# Single-residue edits to a nanobody against a DUF2285 domain-containing protein

The target was a DUF2285 domain-containing protein from Alphaproteobacteria.

Target sequence: MDPENSHPIADVAPSDEHVTDYDRVHFKVYLRMLDAAKEGAAWEEVSSILLGIDPLREPVRAKRAYETHLARARWLAKDGYKDLLAGPA

Starting nanobody (VHH), numbered sequentially: EVQLVESGGGVVQPGGSLRLSCAASGFTFSDYIMSWVRQAPGKGPEWVSSISISGSYKLYADSVKGRFTISRDNSKNTLYLQMNSLRPEDTALYYCAKEGDGPGEFDYSSQGTLVTVSS

This is the structural model for those sequences.
């Protein structure tokens, strides 16, 4: 049984102090949201495409999912600044 | 066909460093999130780190944060893992992995590169 496939996108991302199984299943969602935010993508487009929640039909749900997942992604990546000193070989 | 070829493994003392490389071919490397996964003897696979398409954002397992650095060079189709402050529990076969089609899935169909940390 692969537990990673049992975690559909939640309305609210985890707030745990450690990486969860949900986070591991959705690591590509988090990384794509971070790149999208850096490029200035609208939250509506991100929620629709990456989270699968229609911002026109469910704007409150879509906005909450966007904000909590983006915040979670930033928290998960917050140690990324330590990689500024590493370069390609 | 997707090919991933790891290199850079070896035997190192605790506290030492190694740099792993992964040469990728058979797909558009710059379109995919890439990851490192390791498997210690007698254990299941353990996710180590992932890096965004642009290379700007990186995620790490708690066990390696602050010691390992993932990076990529999209112009060379190459993924890297810099491993510092190595510990005996880092001993494992290390695979690079292309993001798979499903949520949380990885495609790794390679032999990996062995890292042994022992005094």

All structures and binding outcomes described here were computed rather than measured.

Candidate 1. The edit S56I replaced a serine in the binder's CDR2 that hydrogen-bonded to target K38. Predicted binding was stronger, and this design became the parent, the best so far and the basis for further editing. I56 packed against K38, suggesting that nonpolar contact with the lysine's long hydrocarbon stem was worth more than a hydrogen bond that water could also supply.

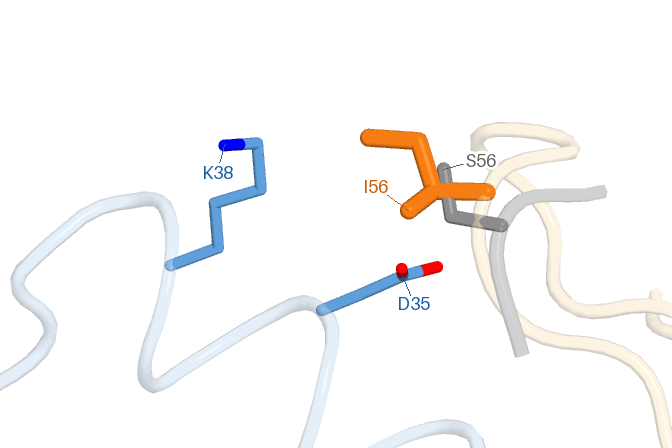
S56I beside target D35 and K38, with the old side chain in gray, the new one in orange and target residues in blue. These views use one predicted model apiece and draw its polar contacts as dashes; the text counts only contacts that most of the models share.

Candidate 2. Y57L changed the next CDR2 residue, whose ring lay against L34, D35 and K38 on a target helix. Predicted affinity fell sharply, and the parent was kept. No reliable binding pose emerged. Leucine is hydrophobic but probably lacked the reach and broad, flat face with which tyrosine covered this stretch of helix.

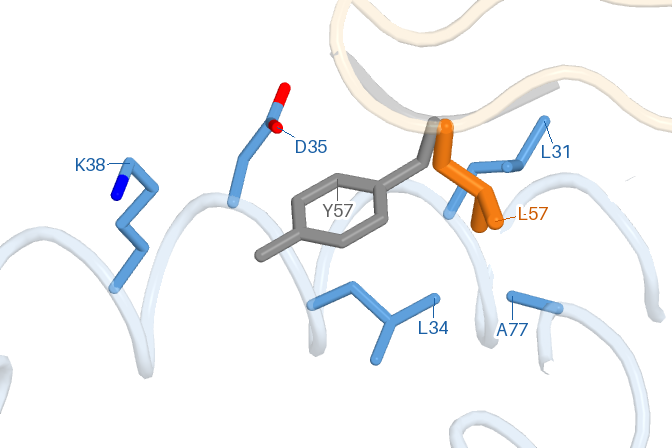
Y57L overlaid on the parent's pose, near target L34, D35 and K38.

Candidate 3. In CDR3, P103Y replaced a proline that touched N5, near the start of the target chain. Predicted affinity was essentially unchanged, so the edit was not adopted. Y103 met target H7 and V25 instead. Elsewhere, binder L59 reached target Y30, and binder D62 contacted target H18 and hydrogen-bonded to the V19 backbone. These added contacts brought no evident benefit.

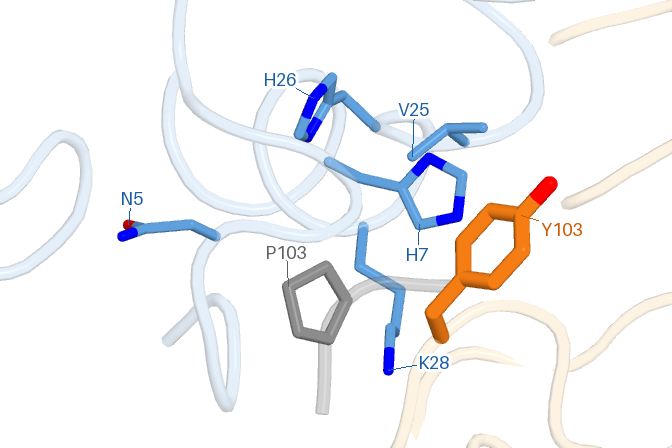
P103Y with target N5, H7 and V25.

Candidate 4. S52R altered a CDR2 serine that rested on target L31 and hydrogen-bonded to target D35. The edit was computed to be highly unfavorable and was dropped. The complex could not be modelled with confidence. Although arginine can pair with aspartate, it was probably too long for a site where a short hydroxyl group already reached D35.

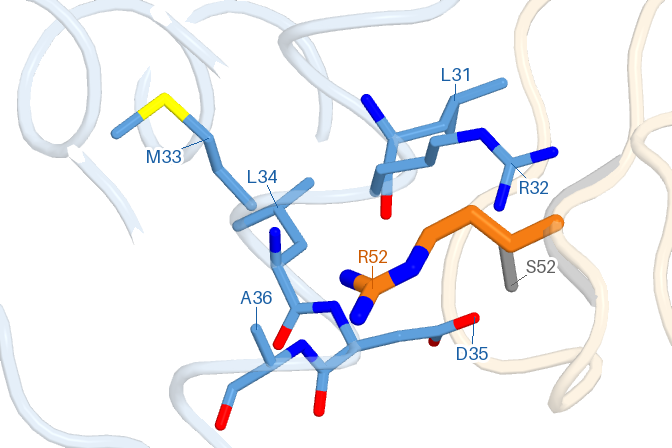
S52R overlaid on the parent's pose, near target L31, R32 and D35.

Candidate 5. S52K put lysine in place of the same serine, next to target L31 and D35. Predicted binding was much weaker than for the parent, which was retained. Again there was no dependable pose. With both long, basic side chains disfavored, close fit seemed to matter more here than a charge opposite to D35, though repulsion from nearby target R32 may have contributed.

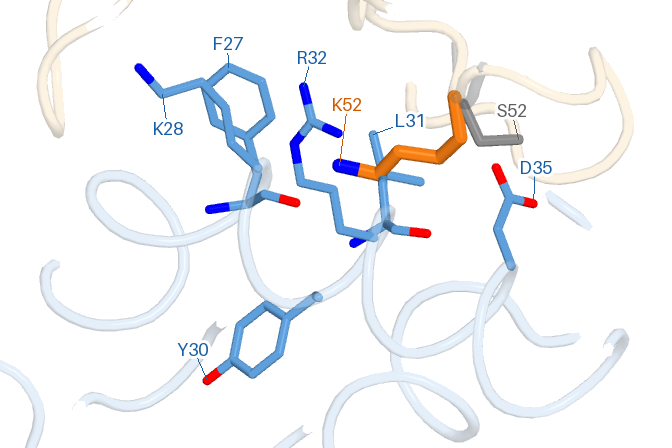
S52K overlaid on the parent's pose, near target L31, R32 and D35.

Candidate 6. S35Q lengthened a binder residue at the end of CDR1 that only grazed target F27. Predicted affinity held steady, and serine was kept. Q35 made no consistent contact with the target, while binder W47 took over from binder S50 in packing against F27. The glutamine was apparently accommodated through a roughly even exchange of contacts.

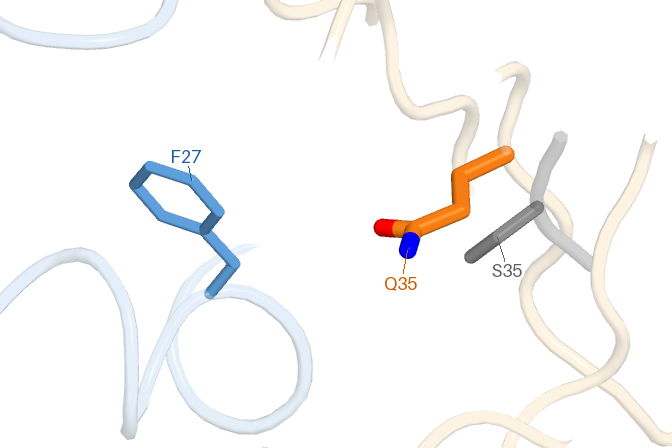
S35Q beside target F27.

Candidate 7. I33W replaced a CDR1 isoleucine seated against target K28, L31 and R32. Predicted affinity decreased greatly, and the edit was discarded. The variant had no well-defined placement on the target. A plausible reading is that the compact isoleucine fitted between the leucine and the stems of the two basic residues, where a rigid indole ring could not.

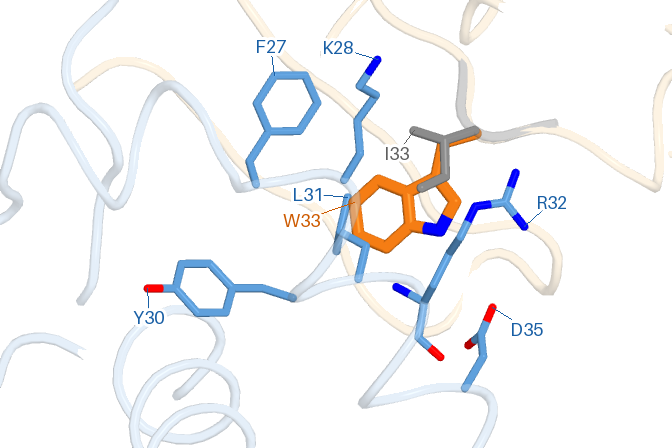
I33W overlaid on the parent's pose, near target K28, L31 and R32.

Candidate 8. Y57R exchanged the CDR2 tyrosine covering target L34, D35 and K38 for arginine. Predicted affinity was far lower, leaving the parent in place. No trustworthy pose was obtained. Arginine might have been repelled by K38, but the similar result with leucine pointed to loss of the tyrosine ring as the shared cause.

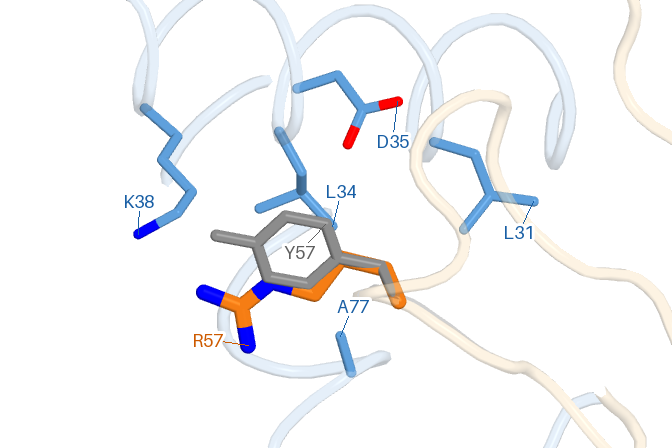
Y57R overlaid on the parent's pose, near target L34, D35 and K38.

Candidate 9. S50G removed a side chain at the base of CDR2 that packed against target F27. Predicted affinity rose, and the parent became S50G+S56I. G50 itself only brushed target F27 and L31, but binder S35 and W47 now packed against F27, and binder L59 against target Y30. A backbone hydrogen bond between binder G104 and target V25 was lost. The vacated space probably let the F27 ring settle more closely among the surrounding binder residues.

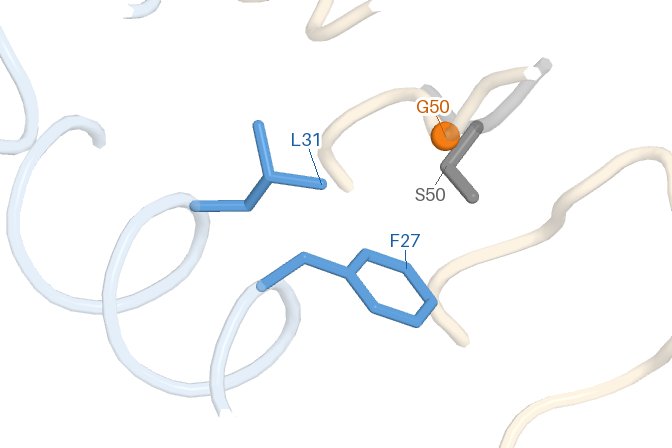
S50G with target F27 and L31.

Candidate 10. E99W replaced a CDR3 glutamate that lay against target K28 and formed a salt bridge with target R32. Predicted binding was far weaker, and glutamate was retained. The binder shifted on the target, with W99 contacting F27 and K28. The new nonpolar contact apparently could not offset the cost of removing an acid from this basic patch and fitting in a bulky ring.

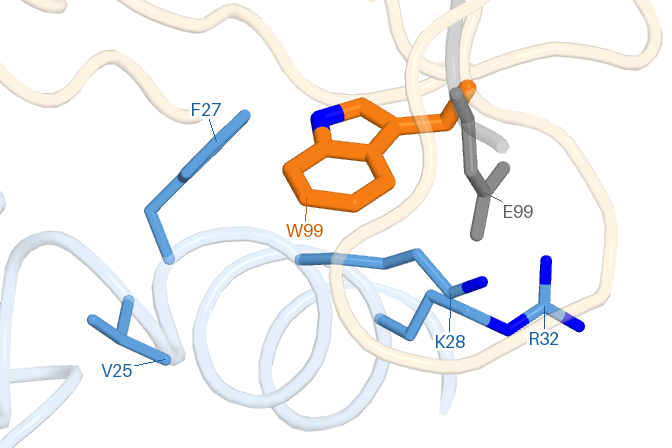
E99W with target F27, K28 and R32.

Candidate 11. G50L added a branched side chain where the binder's glycine made only glancing contact with target F27 and L31. This was computed to be unfavorable, and the parent stood. In a shifted pose, L50 packed against target F27 and L85, while binder W47, I53 and L59 gained contacts with target L85, R32 and Y81, respectively. However, binder S35 and W47 lost F27, and binder I33 lost R32. Leucine likely filled the space that F27 had used, forcing a less suitable arrangement.

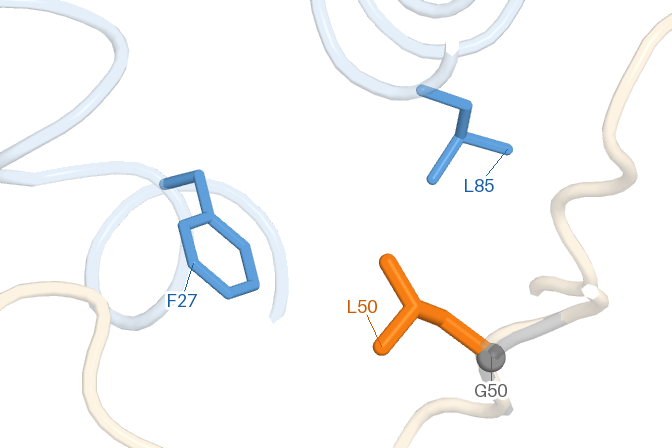
G50L with target F27 and L85, the parent overlaid on the variant's pose.

Candidate 12. F106S replaced a phenylalanine late in CDR3 that packed against target F27. Predicted affinity increased, making S50G+S56I+F106S the parent. S106 hardly reached the target, only skimming K28. Binder E99 now packed against F27 and switched its salt bridge from target R32 to K28, while the backbone of binder G100 hydrogen-bonded to R32. The benefit was probably indirect, with removal of the ring allowing CDR3 to sit better along the helix.

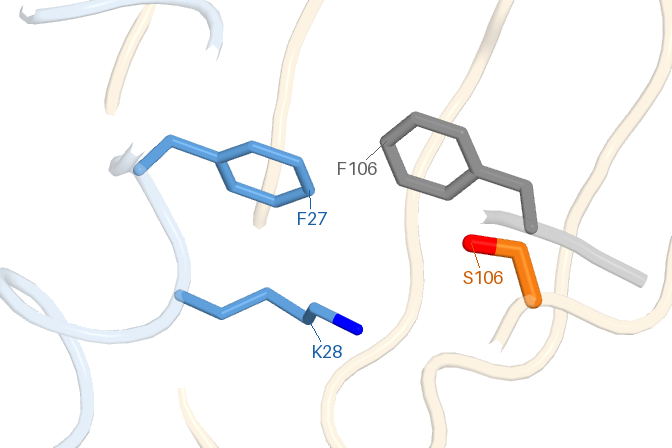
F106S with target F27 and K28.

Candidate 13. G50S restored the original serine in place of the glycine that lightly touched target F27 and L31. Predicted affinity fell, so glycine stayed. S50 regained its packing against F27, while binder S35 and W47 lost theirs. This mirrored candidate 9 and supported the idea that even a small side chain here obstructed F27, whether binder position 106 held phenylalanine or serine.

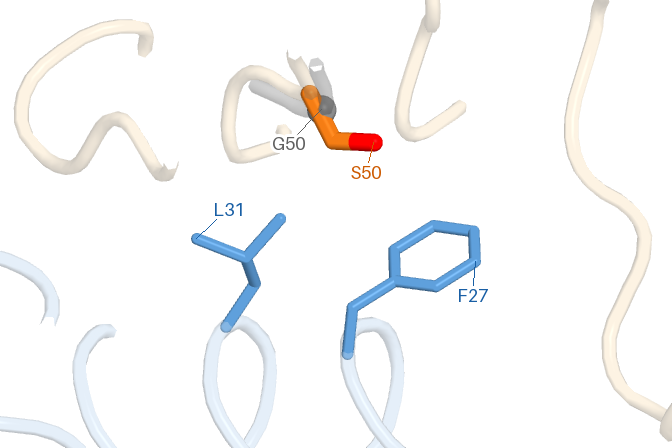
G50S with target F27 and L31.

Candidate 14. S35F placed an aromatic ring at the binder serine that now packed against target F27. Predicted binding was about as strong as before, and the edit was not carried forward. F35 contacted target F27 and K28. Binder E99 left F27 and moved its salt bridge from K28 back to target R32, binder D107 paired with K28, and binder G100 lost its backbone hydrogen bond to K28. Gains and losses seemed to cancel, suggesting that the basic patch could be satisfied in more than one way.

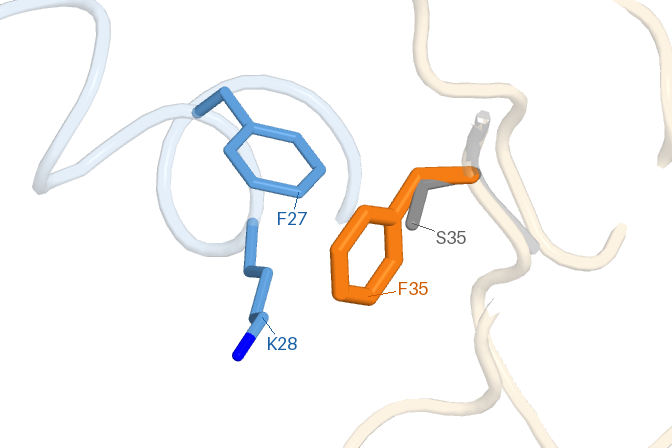
S35F with target F27 and K28.

Candidate 15. D101N neutralized a CDR3 aspartate that held target R32 through both a salt bridge and a backbone hydrogen bond. There was no appreciable change in predicted affinity, and the parent remained. N101 kept the backbone bond and replaced the salt bridge with a hydrogen bond and packing against R32. A negative charge at this position therefore appeared dispensable.

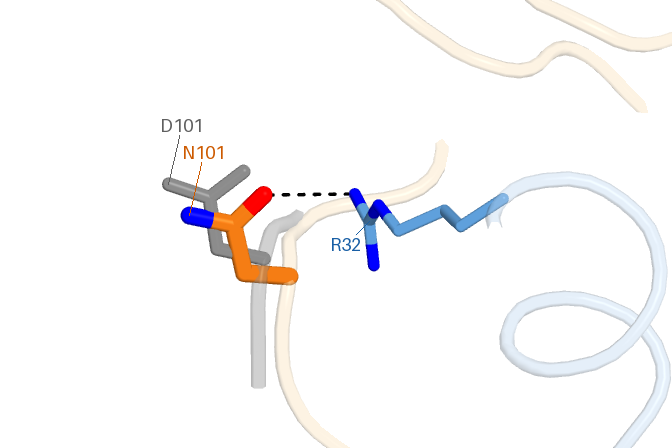
D101N beside target R32.

Candidate 16. D101E lengthened the same aspartate, paired with target R32, by a methylene group. Predicted affinity was comparable to the parent's, and aspartate was kept. E101 retained the backbone hydrogen bond and lay against R32 without forming a salt bridge. The backbone bond was common to all three residues, which may explain why the side chain mattered little.

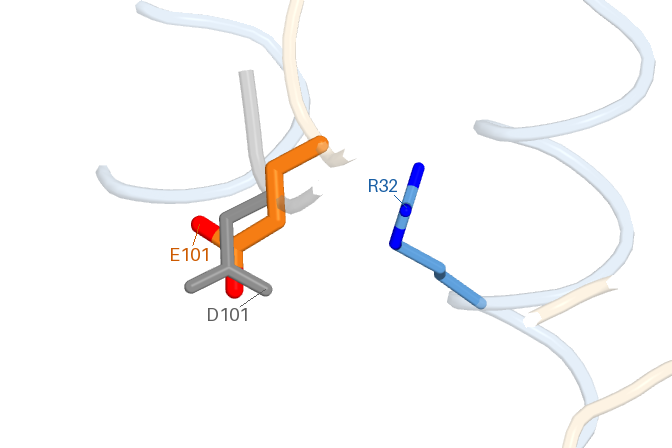
D101E beside target R32.

The best design overall was S50G+S56I+F106S. Its predicted binding was far stronger than that of the starting nanobody, and its interface was modelled with confidence.

Final sequence: EVQLVESGGGVVQPGGSLRLSCAASGFTFSDYIMSWVRQAPGKGPEWVSGISISGIYKLYADSVKGRFTISRDNSKNTLYLQMNSLRPEDTALYYCAKEGDGPGESDYSSQGTLVTVSS

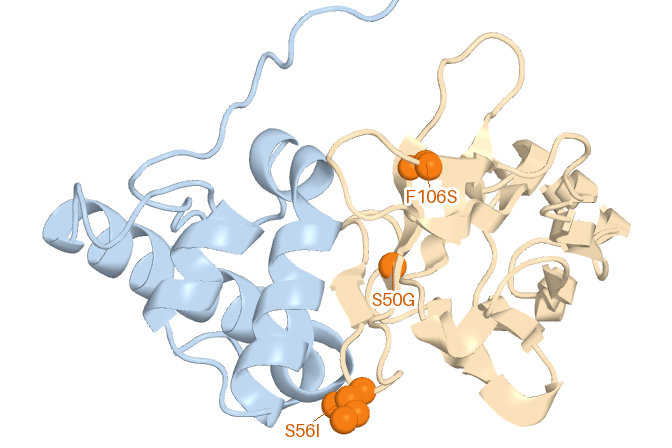
The final complex, with the target in pale blue, the binder in pale orange and the side chains that differ from the start as orange spheres.

The predictions favor a binder that fits closely along the target's helical face from F27 to K38. Around target L31, L34, D35 and K38, they favor a small hydrogen-bonding serine at binder position 52, a tyrosine ring at 57 and a nonpolar isoleucine at 56, with a compact isoleucine at 33 against target K28, L31 and R32. Target F27 appears to need room: glycine at binder position 50 and serine at 106 were preferred to larger residues that touched it directly, leaving binder S35, W47, L59 and E99 to surround the ring. At target K28 and R32, the models favor glutamate at binder position 99, accompanied by backbone hydrogen bonds from residues 100 to 102. In the final model, binder I53 and S54 also hydrogen-bonded to target D35, binder D62 met target H18 and V19, and binder K65 paired with target D79, but no edit tested these contacts.

The substitutions tried at binder positions 35, 101 and 103 made little difference to predicted affinity. The predictions argue against long basic side chains at 52, leucine or arginine at 57, tryptophan at 33 or 99, and refilling the space at 50.